Client: What is the target?

Consultant: It is a DUF551 domain-containing protein from Acinetobacter, possibly just one domain of it. The site combines a strand surface with nearby loops and both ends of the chain.

Client: Here is the target: MAEWISVKDELPNSDDPVLIKTSRNKIYSAYLDLEHVYEDDSVWKRTWLSNLNSAEIANYLDECEEIIQWSSMPK

And the starting design, a 92-residue minibinder: SREELIRRTASRIAEIFREGLGLSDEEAERVRELAEESLEFMLGMMEGPPTDEEREIMRVVIYYYVGRMAPDEGEEEAMDEVLEELREELAQ

Computed backbone of the complex, before any changes:
């Protein structure tokens, strides 16, 4: 069903909904928000946001917990 | 039957959301329809009973499609129980 992609190997190239898995095996529905912080439209910051309320996924994680994998949303 | 099991599970999911959010009958029926549709397509992609990970994915995907922003702990526990019972029934 899910094919997990390591965030170290590849990140999503759009803000389409995905599943993410954390280092504690927690799964969330999220999207990767690409923020523009410079006039040349370069992306400086990438933030994982919850699909449910657009809150940062980091708000739900324990102190040492990291997002390690993602997968396409089942359709 | 599998179809009857899915319909029953969707109704139980809708009841969880109805109680947690105080939904109207119309809102609860929409939740039931979305849950049923989600269960049908996810189970259709599985070759056997859901694994532990697949059960977690089912819960997350149902919340995604229903649009529930912040389940409380009691709702999450009830949802986990309903999905585990579904898995057990499918394994028979």
């Amino acid at each position: 069903m899910a094919e997990w992609i390591s965030v170290k190997d590849e990140l999503p190239n759009s803000d389409d909904p995905v599943l993410i898995k954390t280092s504690r095996n927690k799964i969330y529905s999220a999207y990767l928000d690409l923020e523009h912080v410079y006039e040349d439209d370069s992306v400086w910051k990438r933030t994982w946001l919850s699909n449910l309320n657009s809150a940062e996924i980091a708000n739900y994680l324990d102190e040492c917990e990291e997002i390690i994998q993602w997968s396409s949303m089942p359709k | 039957s599998r179809e009857e099991l899915i319909r029953r599970t969707a109704s139980r999911i809708a009841e969880i959301f109805r109680e947690g959010l105080g939904l109207s009958d119309e809102e609860a029926e929409r939740v039931r329809e979305l849950a049923e549709e989600s269960l049908e397509f996810m189970l259709g992609m599985m070759e056997g009973p859901p694994t532990d990970e697949e059960r977690e994915i089912m819960r997350v995907v149902i919340y995604y499609y229903v649009g529930r922003m912040a389940p409380d702990e009691g709702e999450e526990e009830a949802m986990d129980e309903v999905l585990e019972e579904l898995r057990e029934e499918l394994a028979q």

How do they meet?

Consultant: The binder's third helix lies across the target's Leu19, Ile27, Tyr28 and Ser29, while its second reaches Met1, Pro74 and Lys75. All structures and outcomes here are computed, with each effect judged from a modelled interface and nothing measured in a lab. Each variant is compared with the parent sequence, the best design so far.

Client: What does L23I + R30V do?

Consultant: It comes out ahead in the prediction and becomes the parent sequence. Neither the loop position 23 nor position 30 in the second helix steadily touches the target, before or after, so contacts don't explain the gain.

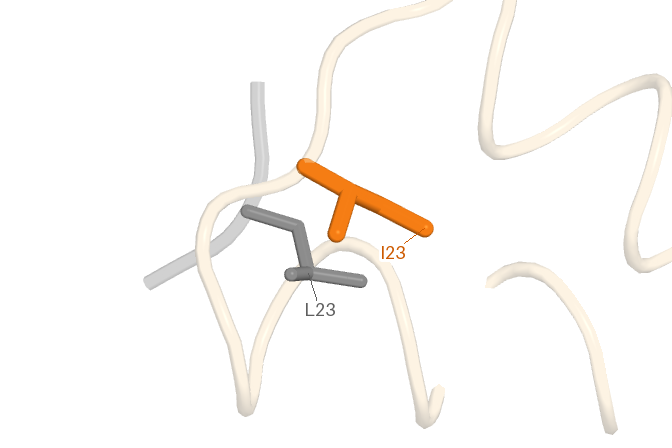
L23I, with no target residue near enough to draw; close-ups show old side chains gray, new ones orange and target residues blue. The close-ups each come from a single predicted structure, whose polar contacts are dashed; only those that persist from model to model count as bonds in the text.

Client: And E53D + R68Q?

Consultant: Predicted affinity is much lower. The binder's Glu53, in the third helix, hydrogen-bonds to the target's Trp4, packs against Trp4 and Ile27, and forms a salt bridge with Lys21. Aspartate keeps the bridge but trades the rest for a hydrogen bond to Asn25, suggesting that length matters alongside charge. Gln68 also loses arginine's faint touch on the target's Leu52.

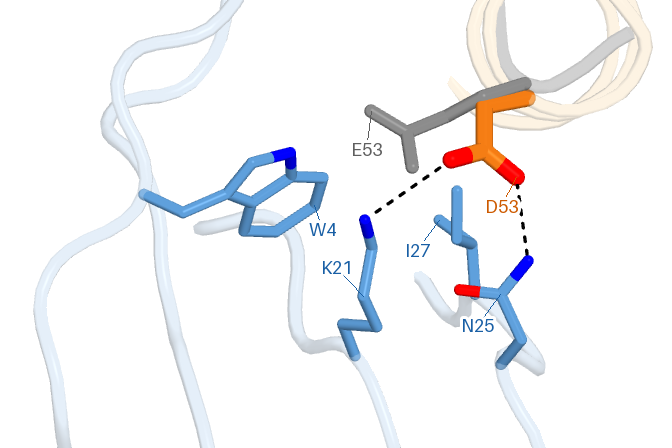
E53D beside the target's Trp4, Lys21, Asn25 and Ile27.

Client: What about E56P + Y64I?

Consultant: It falls far behind, with no reliable pose predicted. The binder's Glu56 rests on the target's Ile27, and its Tyr64 on Pro17, Asn51 and Met73. Proline may disrupt the third helix, and isoleucine lacks the ring's reach; either could be responsible.

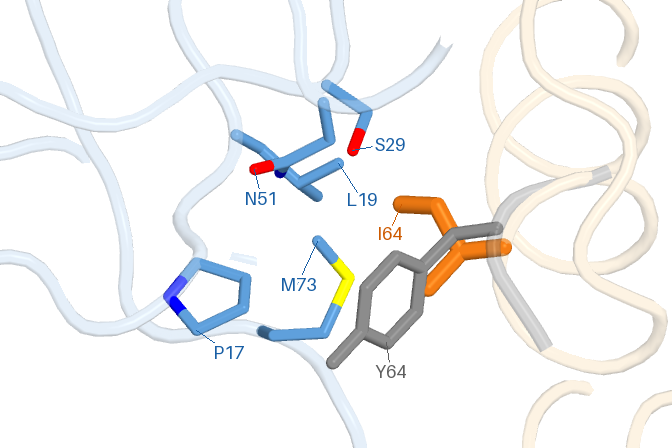
Y64I overlaid on the parent's pose, near the target's Pro17, Asn51 and Met73.

Client: How does M42D + I57M fare?

Consultant: Predicted affinity drops sharply, and the binder's placement becomes uncertain. In the parent sequence, Met42 and Ile57 both touch the target's Met1, and Ile57 also meets Leu19 and Ile27. Aspartate brings charge to a greasy contact, while flexible methionine may fit less snugly than isoleucine.

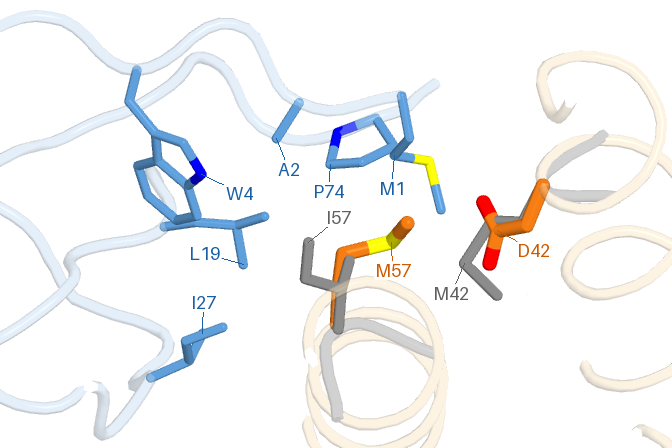
M42D + I57M overlaid on the parent's pose, near the target's Met1, Leu19 and Ile27.

Client: And M45I + I57Y?

Consultant: This lands far behind in the prediction, without a dependable pose. The binder's Met45, in the second helix, also leans on the target's Met1. Isoleucine keeps that position hydrophobic, so I suspect tyrosine's bulk in Ile57's place.

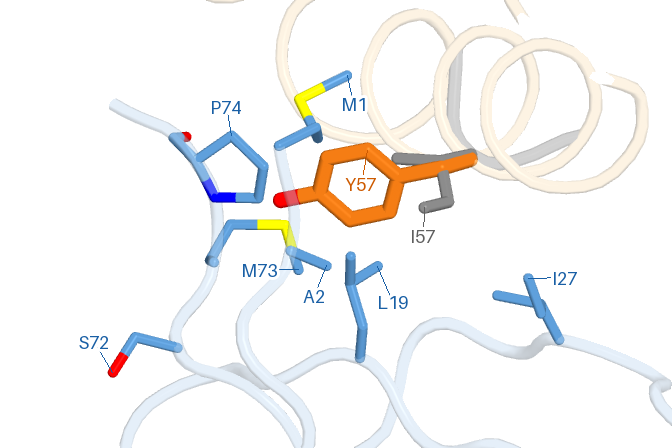
I57Y overlaid on the parent's pose, near the target's Met1, Leu19 and Ile27.

Client: What happens with E53K + M69F?

Consultant: Predicted affinity is far lower, and no convincing pose emerges. Lysine replaces the acid paired with the target's Lys21, plausibly turning attraction into repulsion. The binder's loop residue Met69 only grazes Leu52, though phenylalanine there could contribute.

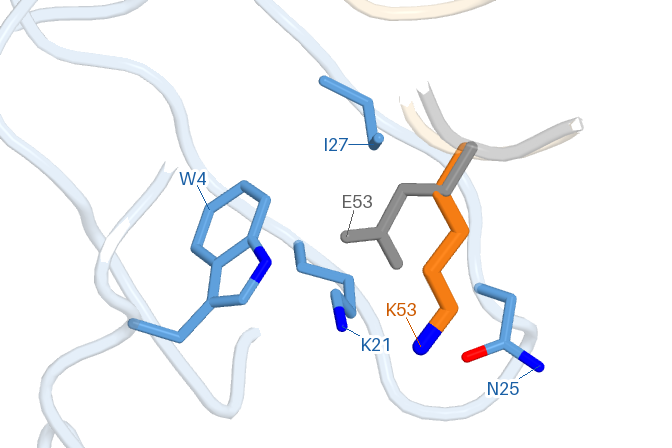
E53K overlaid on the parent's pose, near the target's Trp4 and Lys21.

Client: How about F41L + R55K?

Consultant: Predicted affinity is higher, and both replacements join the parent sequence. The binder's Leu41 packs against the target's Pro74 and Lys75 as phenylalanine does, so a ring seems unnecessary. Position 55 has no steady contact either way, and the binder's Ile57 loses touch with Leu19. The contacts leave the gain unexplained.

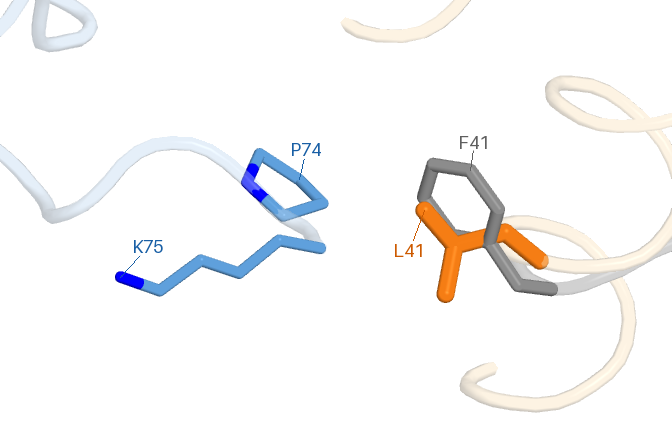
F41L beside the target's Pro74 and Lys75.

Client: And E54M + E56Q?

Consultant: It comes out behind in the prediction. The binder's position 54 still touches the target's Met1, and Gln56 keeps Ile27 while adding hydrogen bonds to the backbone of Asn25 and Ile27. However, the binder's Met42 and Met46 lose Met1, which may outweigh those bonds.

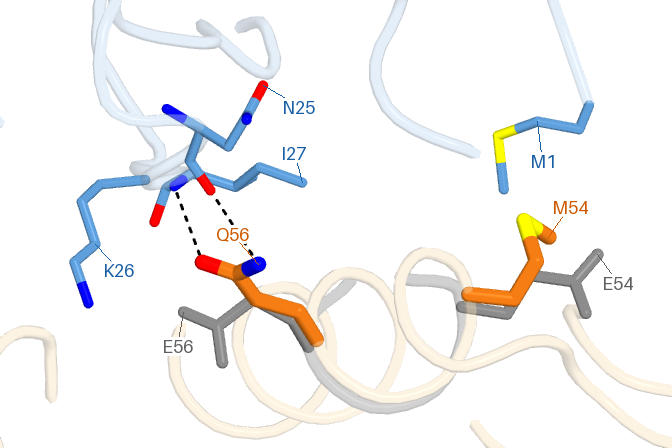
E54M + E56Q beside the target's Met1, Asn25 and Ile27.

Client: What does E56I + I57F give?

Consultant: Much lower predicted affinity, with no trustworthy pose. Both original residues rest against the target's Ile27. The replacements are hydrophobic, but shape probably matters too: phenylalanine may crowd position 57, as tyrosine might.

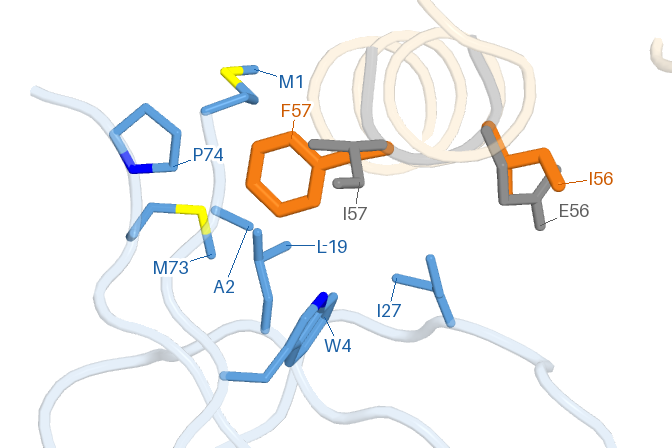
E56I + I57F overlaid on the parent's pose, near the target's Met1, Leu19 and Ile27.

Client: What about R12I + V60N?

Consultant: The prediction puts it far behind and cannot settle on a pose. The binder's Val60 nestles against the target's Leu19, Ile27, Tyr28 and Ser29, a largely nonpolar patch where asparagine's amide would probably be poorly satisfied. Arg12, in the first helix, has no steady target contact, but replacing it could affect the fold.

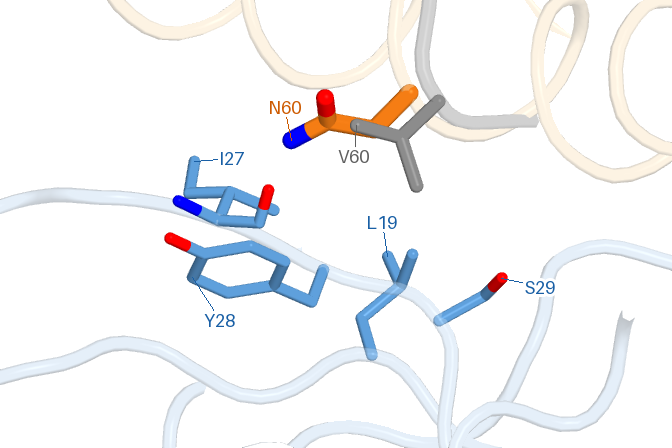
V60N overlaid on the parent's pose, near the target's Leu19, Ile27, Tyr28 and Ser29.

Client: And E53R + I57F?

Consultant: Predicted affinity falls steeply, leaving the pose unresolved. Arginine removes the acid that engages the target's Trp4 and Lys21, while phenylalanine enlarges the residue against Ile27. Their effects can't be separated.

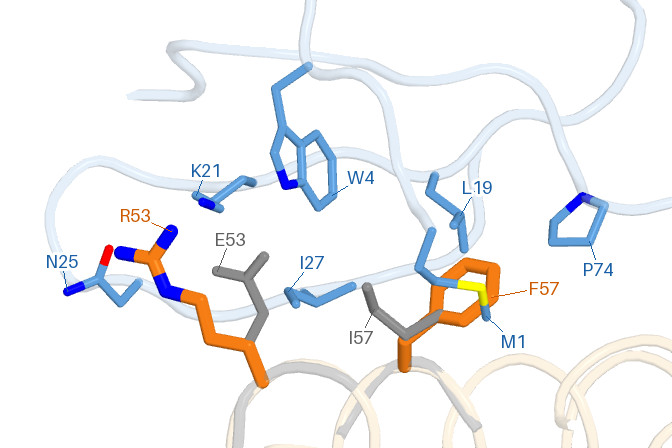
E53R + I57F overlaid on the parent's pose, near the target's Trp4, Lys21 and Ile27.

Client: How does L41Y + Y64D do?

Consultant: It trails far behind in the prediction. The binder's Tyr41 keeps the target's Lys75 but loses Pro74. Asp64 keeps Met73 and hydrogen-bonds to Ser29, but gives up Pro17 and Asn51. The new bond seems poor compensation for that packing.

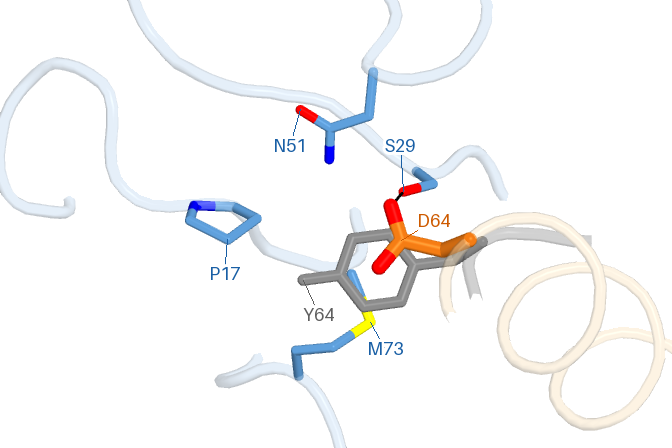
Y64D beside the target's Pro17, Ser29, Asn51 and Met73.

Client: What about E56M + V60N?

Consultant: Predicted affinity is much lower, with no credible pose. Both positions ordinarily touch the target's Ile27. Asparagine at 60 now fares badly with different partners, strengthening the suspicion that this spot needs a nonpolar side chain.

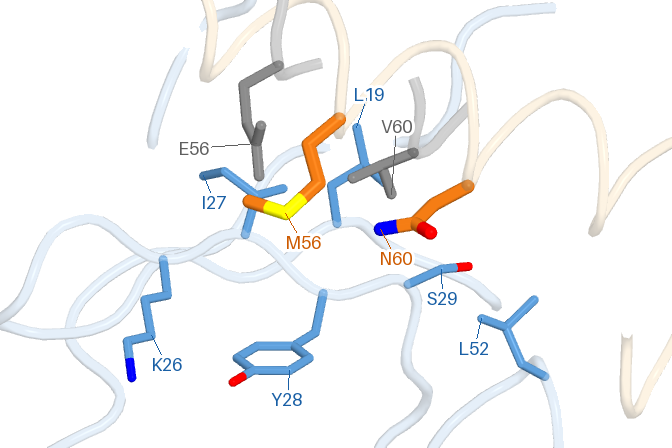
V60N + E56M near the target's Leu19, Ile27, Tyr28 and Ser29.

Client: And E53R + Y63L?

Consultant: It comes out far behind in the prediction, in a different pose. The binder's Arg53 hydrogen-bonds to the backbone of the target's Asn51 instead of engaging Trp4 and Lys21, and Leu63 loses tyrosine's light touch on Leu52. Glu53 may therefore help set the binder's orientation.

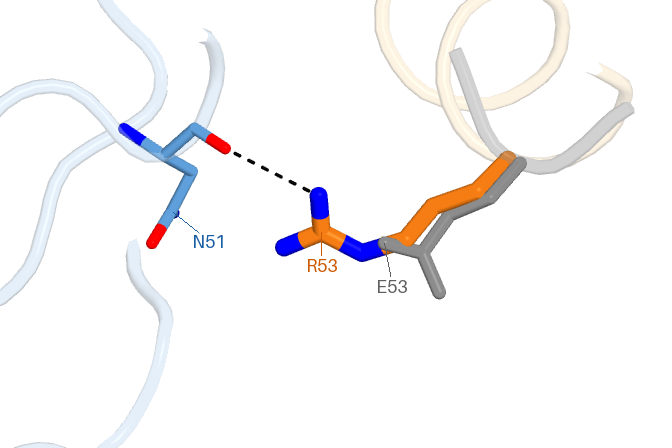
E53R near the target's Asn51, with the old binder laid onto the new pose.

Client: What happens with R59K + V60R?

Consultant: Predicted affinity is far lower, and the placement is unreliable. The binder's Arg59 has no steady target contact and lysine preserves its charge. The likelier cause is a long, charged arginine where valine fits against the target's strands.

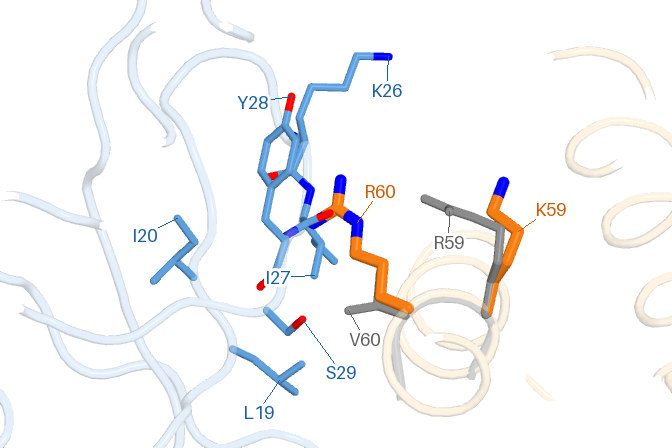
R59K + V60R overlaid on the parent's pose, near the target's Leu19, Ile27, Tyr28 and Ser29.

Client: How about M45I + M46V?

Consultant: This comes out ahead in the prediction, and both replacements are kept. The binder's Ile45 and the loop residue Val46 still pack against the target's Met1. Position 45 loses Pro74 while the binder's Met42 gains it, and its Val61 loses Leu19. Compact, branched side chains may seat this corner better, though neither earns the credit alone.

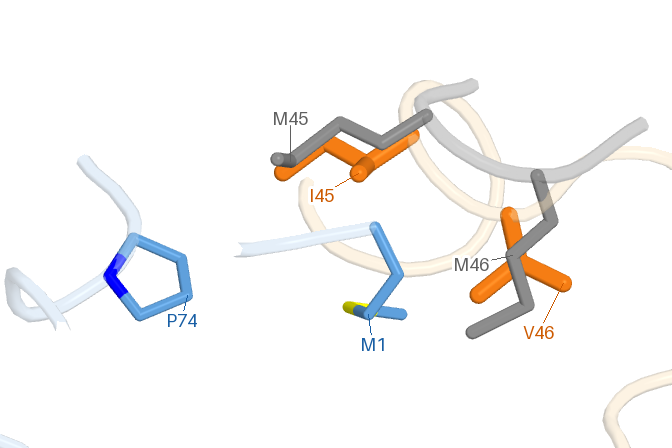
M45I + M46V beside the target's Met1 and Pro74.

Client: Which design is best overall?

Consultant: The one carrying L23I + R30V + F41L + M45I + M46V + R55K, with a confidently modelled interface and much higher predicted affinity than the start: SREELIRRTASRIAEIFREGLGISDEEAEVVRELAEESLELMLGIVEGPPTDEEKEIMRVVIYYYVGRMAPDEGEEEAMDEVLEELREELAQ

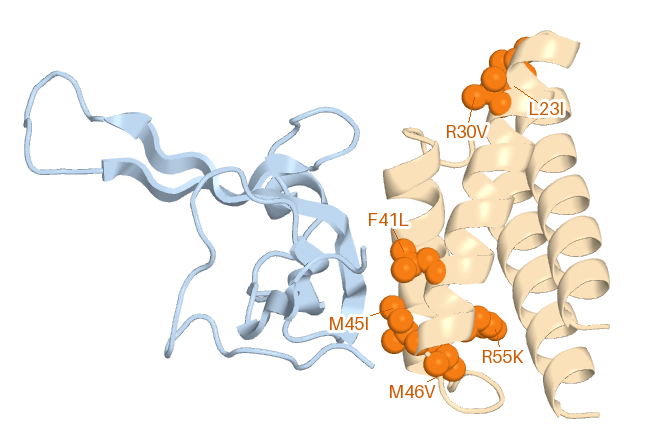
The final complex, target pale blue and binder pale orange, with side chains that differ from the start as orange spheres.

Client: So what does this target want from a binder?

Consultant: The predictions favor keeping the third helix's contacts: Glu53 for the target's Trp4 and Lys21, Glu56 and Ile57 against Ile27, small nonpolar Val60 on the strands, and Tyr64's ring across Pro17, Asn51 and Met73. The binder's Val61 packs against the target's Pro74, and its Tyr65 hydrogen-bonds to that residue's backbone. Around the target's Met1 and Pro74, they favor aliphatic side chains at binder positions 41, 42, 45 and 46.

Since replacements come in pairs, individual effects remain inferences. Still, the predictions argue against a shorter or positive residue at 53, aromatic bulk at 57, polarity or charge at 60, losing the ring at 64, and trading hydrophobic packing for extra hydrogen bonds.